Designing a minibinder against a plant dehydrogenase domain

A phenylalanine in a loop is the only aromatic residue at this site, which is otherwise built from aliphatic and polar residues on helices, strands and loops. The target is a 3-hydroxyacyl-CoA dehydrogenase NAD binding domain-containing protein from Pentapetalae.

Target sequence: MAEIKRIGVVGGGQMGSGIAQIAAVNGFEVWIHDSDSEALSRAKTSISSGIQNLVSKRKLTSGEGVEAVNSITYALSLEDFCSVDIVIEAIVESEDVKKKLFFQLDGIVKSSAILASNTSSISITRLASATKRPTQVNTIVLSSPLQVM

Starting minibinder, 72 residues: QRRRPEPWRARLINGLGEVLFEEEFEARGDDDAEDKLAELISKEKNATRKYFLIFAVGEILEKALKARLRQQ

Computed backbone of the complex, before any changes:
């Protein structure tokens, strides 16, 4: 049972940037990676702006905002994730692409690490089949029963 | 016209289809749900449950971001 302190995020789009921001403002060390350097640069801008918005809305103090920004590393390689406790993928909604990523991550991250996907349309069991750690491949389902159609 | 509290449910599911954690709470929309989860996170000592709750906060904020983008 690993203590979760270090969170890796794959994907510098709006979803990945949002996840990285939330993790940082909740006191975790964060690594975010995208293979497209321009996407990673946009993520840095988006996350900094998002944290400043939380400060302006008084959901964070100014000091907490600075601390959150400084807790984020914009990683140039997935190899930088070797010590993270969990990786959350926020890449394109393609089963083939996500399976290839999870296969690669399975060989990089430590044995206790969790691989998580934010997919609602792809079976987590099918994604887990690309790894040797299927009990450590997770997704989350969030719903309000009053909003069921 | 005050929004009524509604039940929320978060489930963490692994690659074998097993539900590892379930959290139920009441909240009035996404902002209140985020606040309720943030309080639960601050109290949580179990690392896996803490990750689960943080992941749930991420889902709420991502949902809100996607809704705003669709309005543009």
């Amino acid at each position: 049972m690993a203590e979760i302190k270090r969170i890796g995020v794959v994907g510098g789009g709006q979803m990945g940037s949002g996840i990285a921001q939330i993790a940082a403002v909740n006191g975790f060390e964060v690594w975010i990676h995208d293979s497209d350097s321009e996407a990673l640069s946009r993520a840095k801008t988006s996350i900094s702006s998002g944290i400043q918005n939380l400060v302006s809305k008084r959901k964070l103090t100014s000091g907490e905002g600075v601390e959150a920004v400084n807790s984020i590393t914009y990683a140039l390689s997935l190899e930088d994730f070797c010590s993270v406790d969990i990786v959350i993928e926020a890449i394109v909604e393609s089963e083939d692409v996500k399976k290839k990523l999870f296969f690669q991550l399975d060989g990089i991250v430590k044995s206790s690490a969790i691989l998580a996907s934010n997919t609602s349309s792809i079976s987590i069991t099918r994604l887990a089949s690309a790894t040797k750690r299927p009990t450590q491949v997770n997704t989350i389902v969030l719903s309000s029963p009053l909003q069921v159609m | 016209q005050r929004r009524r509290p509604e039940p929320w449910r978060a489930r963490l599911i692994n690659g074998l289809g097993e539900v590892l954690f379930e959290e139920e709470f009441e909240a009035r929309g996404d902002d209140d749900a985020e606040d309720k989860l943030a309080e639960l996170i601050s109290k949580e000592k179990n690392a896996t449950r803490k990750y689960f709750l943080i992941f749930a906060v991420g889902e709420i904020l991502e949902k809100a971001l996607k809704a705003r983008l669709r309005q543009q």

The binder's first strand pairs with the target backbone at Thr139, Val141 and Ser143. Its second helix lies across a largely hydrophobic surface that includes the phenylalanine, target Phe28. All structures are computed, and each mutation's effect is inferred from the predicted interface rather than measured. Every design is made from and compared with the best so far, called the reference.

Design 1. The mutation p.Leu61Ile, in the binder's second helix, is predicted to improve binding. Leucine rests against target Ile22, whereas isoleucine meets Met15 and Gly18, so its branching may suit that stretch of target helix better. Hydrogen bonds also appear from binder Lys50 to the target Asn26 backbone and from binder Tyr51 to target Asn138, although binder Glu62 approaches the like charge of target Glu93. Ile61 is kept.

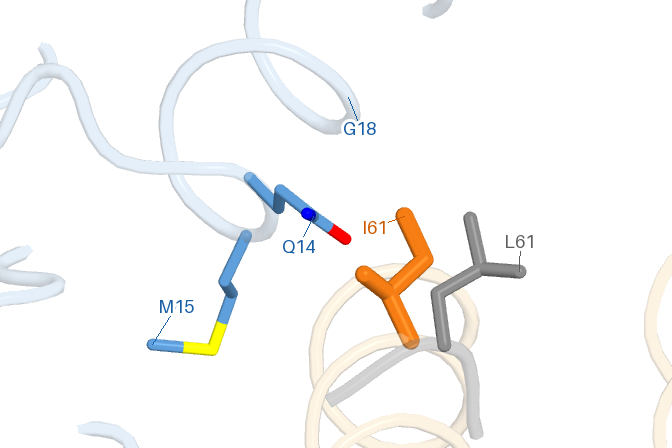
Binder p.Leu61Ile beside target Gln14, Met15 and Gly18, with the old binder laid onto the new pose, the old side chain gray, the new one orange and target residues blue. Only one of the repeated predictions is pictured each time, with dashes for its possible hydrogen bonds; a bond that most other predictions lack is treated as absent in the text.

Design 2. With p.Gly15Ser, in the loop after the first strand, the design outperforms the reference in silico. Backbone hydrogen bonds to target Thr125 and Val137 persist, while serine touches Ile124 and its hydroxyl takes over the bond to the Pro134 backbone. Having a side chain here may seat the loop better. Elsewhere, binder Glu62 loses both its bond to target Asn118 and its closeness to Glu93. Ser15 is carried forward.

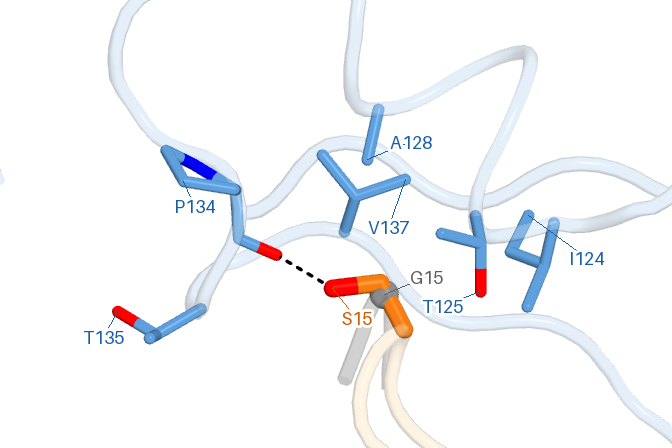
Binder p.Gly15Ser among target Ile124, Thr125, Pro134 and Val137.

Design 3. In the second helix, p.Phe55Arg is predicted to impair binding severely. Phenylalanine nestles among target residues including Met15, Ile88, Ala116 and Ile140. Arginine retains some of these contacts and forms hydrogen bonds to Ser117, Asn118 and Asn138, but these probably cannot repay the cost of burying a charge. Phe55 stays.

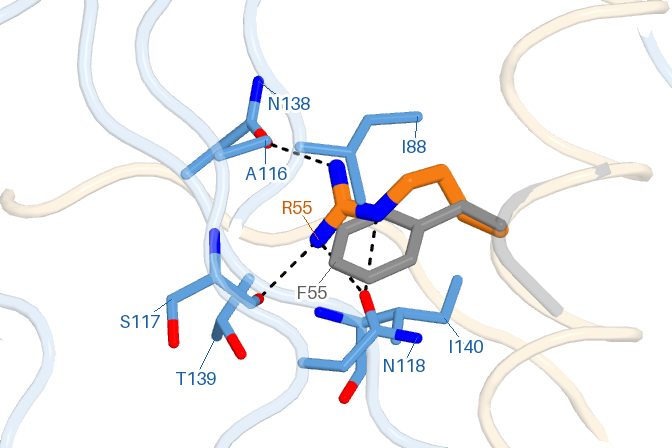
Binder p.Phe55Arg with target Ile88, Ala116, Asn118, Asn138 and Ile140.

Design 4. The strand mutation p.Ile13Asp leaves predicted binding about the same. Aspartate gives up the contact with target Val141 but preserves the backbone pairing with Thr139, which suggests that the main chain does much of the work here. The reference is unchanged.

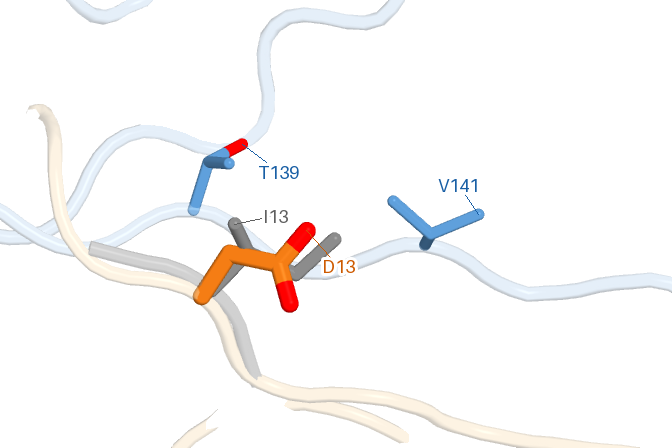
Binder p.Ile13Asp opposite target Thr139 and Val141.

Design 5. Combining p.Tyr51Glu and p.Phe55Tyr in the second helix gives a design that underperforms badly in silico. Both original rings contact target Ile88 and Ala116, and neither replacement can be placed reliably. A carboxylate and an added hydroxyl may be too polar for this surface, but their effects cannot be separated. Both are dropped.

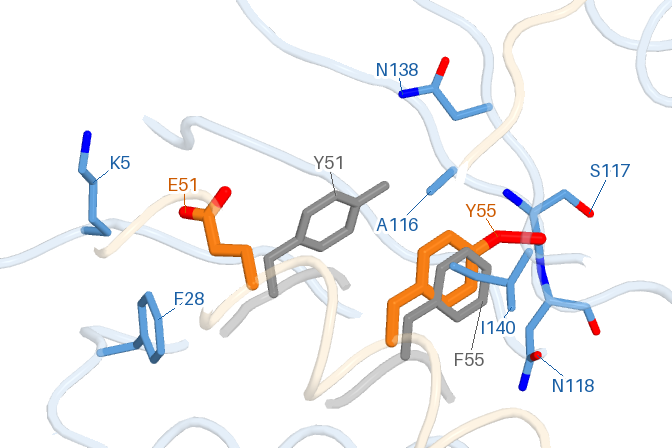
Binder p.Tyr51Glu and p.Phe55Tyr with target Phe28, Ala116, Asn138 and Ile140.

Design 6. On its own, p.Tyr51Trp is predicted to impair binding. Tyrosine lies against target Ile86, Ile88 and Ala116; tryptophan keeps Ile86 but trades the others for Ile4. Neighbouring binder Lys50 also loses its bond to target Asn26. The larger ring seems to fit less well, and Tyr51 remains.

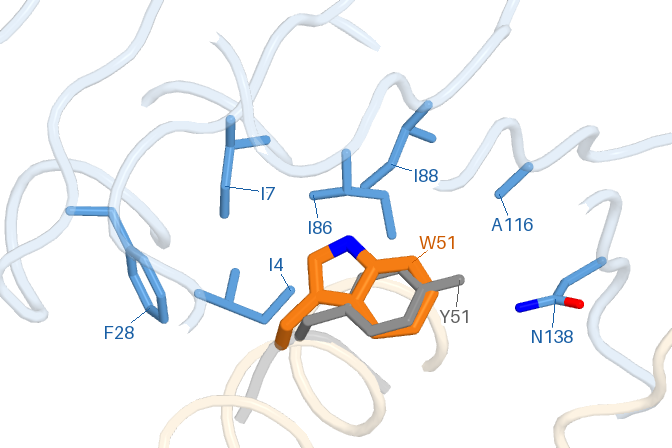
Binder p.Tyr51Trp near target Ile4, Ile86, Ile88 and Ala116.

Design 7. The helix mutation p.Lys50Tyr underperforms by a wide margin in silico. Lysine lies along target Phe28 and donates a hydrogen bond to the Asn26 backbone, a combination that a rigid ring may struggle to reproduce. The modelled position of tyrosine is too uncertain to confirm this. Lys50 is retained.

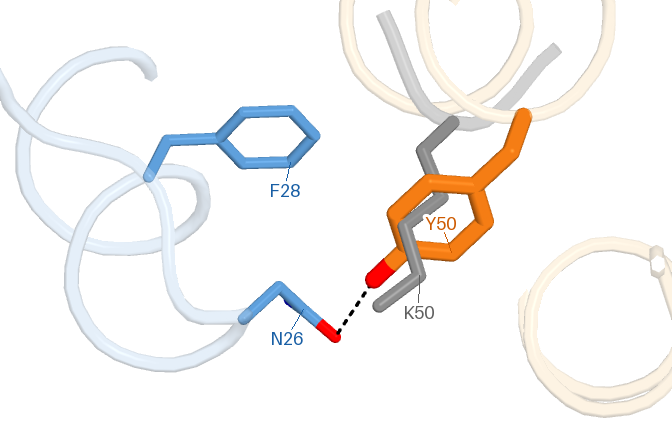
Binder p.Lys50Tyr with target Asn26 and Phe28.

Design 8. Together, p.Arg3His and p.Arg11Tyr perform on a par with the reference in silico. Binder position 3, in a loop, has no lasting target contact with either residue. On the strand, Tyr11 keeps arginine's backbone bond to target Val141 and adds packing against it, without evident benefit. Neither mutation is kept.

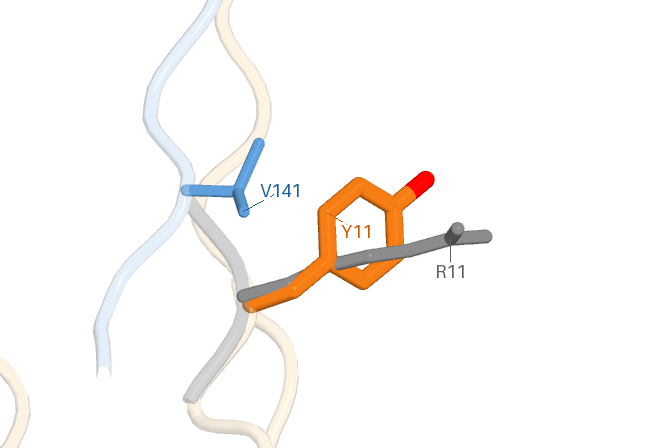
Binder p.Arg11Tyr beside target Val141.

Design 9. The loop mutation p.Ser15Gln makes little difference to predicted binding. Glutamine loses serine's contact with target Ile124 and its bond to Pro134, but leans against Ala128, Pro134 and Thr135 while the backbone bonds hold. The new packing may offset the losses. Ser15 stays.

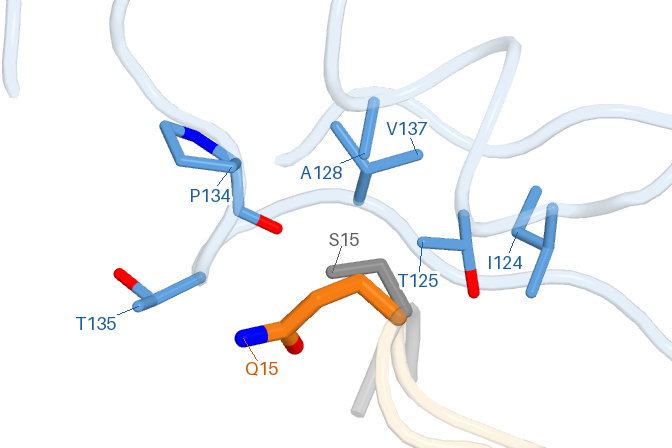
Binder p.Ser15Gln among target Ile124, Ala128, Pro134 and Thr135.

Design 10. With p.Ile61Met, the design underperforms in silico. In the current reference, isoleucine touches target Gln14, Met15 and Gly18, while methionine reaches only Gly18. Binder Tyr51 also loses contact with target Ala116. A compact, branched side chain probably fits this helix surface better than a flexible one, and Ile61 remains.

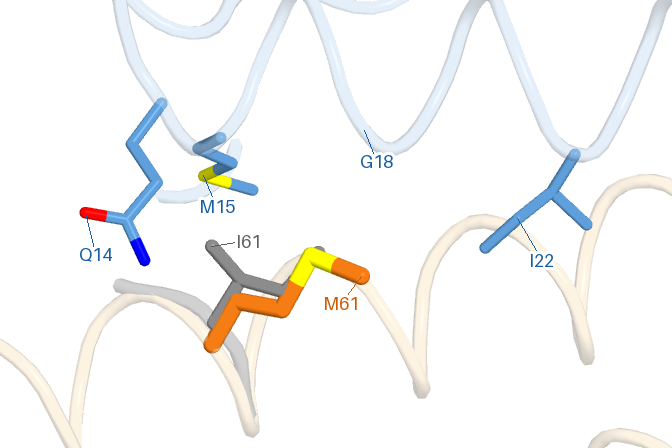
Binder p.Ile61Met facing target Gln14, Met15, Gly18 and Ile22.

Design 11. The helix pair p.Ala47Arg and p.Ile61Ser is predicted to impair binding. Arginine keeps alanine's contacts with target Ile4 and Phe28, reaches Glu3, and bonds to the backbones of Ile4 and Gly27. Serine, however, holds none of isoleucine's contacts. That loss is a plausible cause, though the pair does not isolate it. Both are discarded.

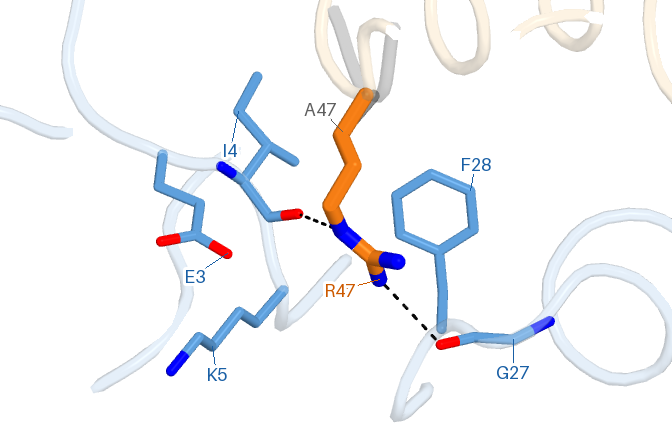
Binder p.Ala47Arg near target Glu3, Ile4, Gly27 and Phe28.

Design 12. Pairing p.Leu12Gln in the strand with p.Ala47His in the helix is predicted to impair binding greatly. Glutamine adds a hydrogen bond to target Asn138, which leucine simply touches. Histidine stays against target Phe28 and replaces packing against Ile4 with a bond to its backbone. Binder Tyr51, Phe55 and Ile61 lose contact with target Ala116, Ser117 and Gly18 respectively, suggesting a less well seated helix. Either mutation could be responsible, and neither is kept.

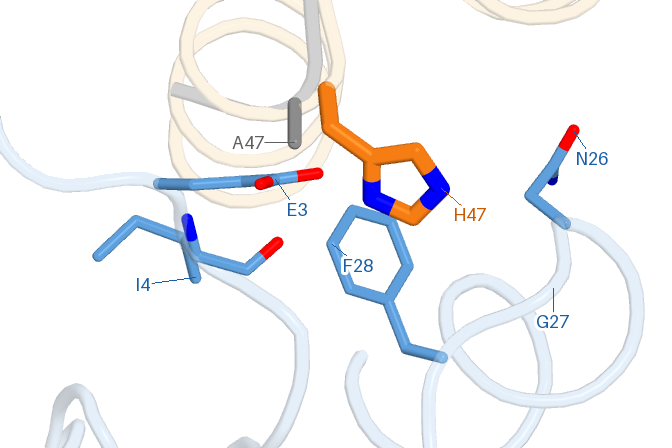
Binder p.Ala47His near target Ile4, Asn26 and Phe28.

Design 13. Early in the strand, p.Trp8Lys is roughly neutral in silico. Tryptophan covers target Leu142, Ser144 and Pro145, whereas lysine offers a hydrogen bond to Ser144. The large ring therefore appears dispensable. The reference stands.

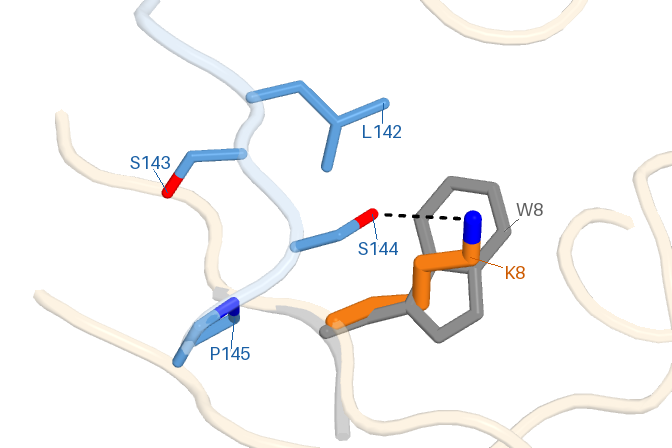
Binder p.Trp8Lys alongside target Leu142, Ser143, Ser144 and Pro145.

Design 14. Predicted binding hardly changes with p.Pro7Thr. Proline and threonine both merely graze target Ser143, Ser144 and Pro145, so this end of the binder strand probably contributes little. Pro7 stays.

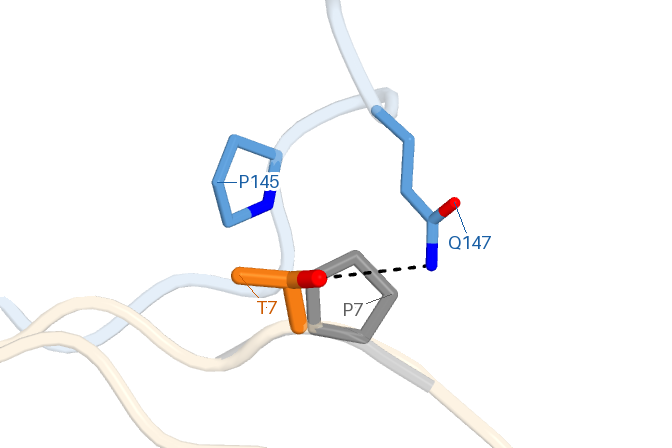
Binder p.Pro7Thr with target Pro145 and Gln147.

Design 15. The strand mutations p.Trp8Phe and p.Ile13Leu together outperform the reference in silico. Phenylalanine only brushes target Leu142 and Ser143, giving up tryptophan's closer packing. Leucine retains the backbone bond to target Thr139 and the contact with Val141, and now also rests against Thr139. This may snug the strands together, but neither mutation can be credited alone. Both are carried forward.

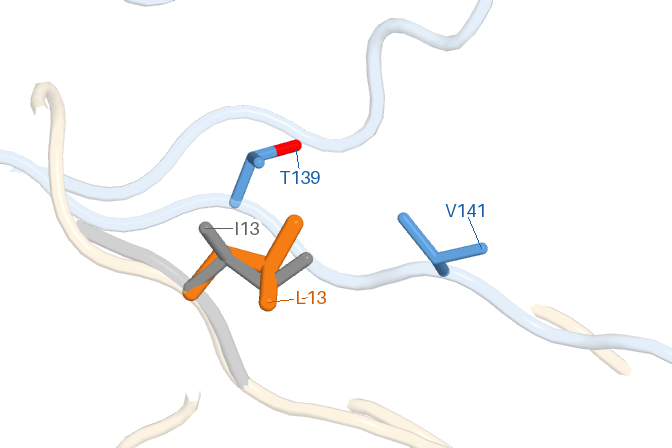
Binder p.Ile13Leu opposite target Thr139 and Val141.

Design 16. In the second helix, p.Glu62Gln about matches the reference in silico. Both similarly shaped side chains lie against target Met15, so the charge seems unimportant here. Glu62 remains.

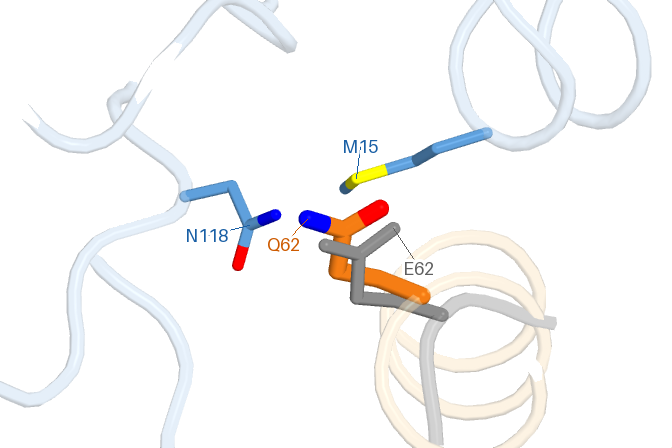
Binder p.Glu62Gln near target Met15 and Asn118.

The best overall is design 15, which carries p.Trp8Phe, p.Ile13Leu, p.Gly15Ser and p.Leu61Ile. It far outperforms the starting binder in silico, and its interface is predicted with confidence.

Final sequence: QRRRPEPFRARLLNSLGEVLFEEEFEARGDDDAEDKLAELISKEKNATRKYFLIFAVGEIIEKALKARLRQQ

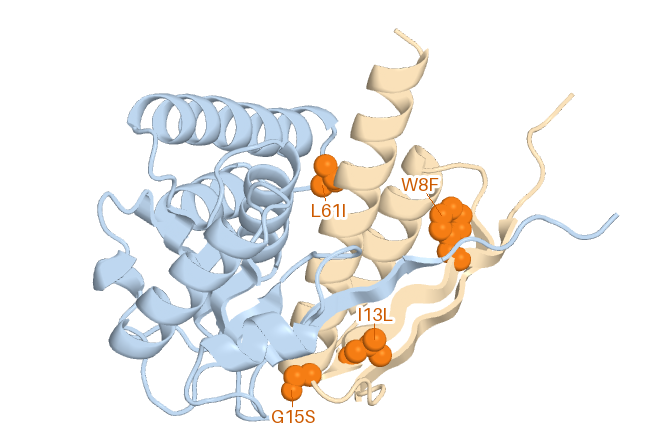
The whole final complex, with the target pale blue, the binder pale orange and side chains that differ from the start as orange spheres.

The predictions favor a binder that joins strand pairing to a closely fitted, largely hydrophobic helix face. Binder Arg9, Arg11 and Leu13 pair through their backbones with target Ser143, Val141 and Thr139, and serine or glutamine at position 15 continues the hydrogen bonding to Val137 and Thr125. Binder positions 7, 8, 11 and 13 tolerate quite different side chains, with Phe8 and Leu13 the best combination tried.

The helix is more demanding. Here the predictions favor Lys50 against target Asn26 and Phe28, the rings of Tyr51 and Phe55 on the hydrophobic surface around target Ile88, and the branched Ile61 beside target Gly18. They disfavor charge at binder position 55, a bulkier ring at 51, tyrosine at 50 and methionine at 61. Extra hydrogen bonds that come at the expense of this helix packing are best avoided, since the designs making that trade are predicted to bind less well.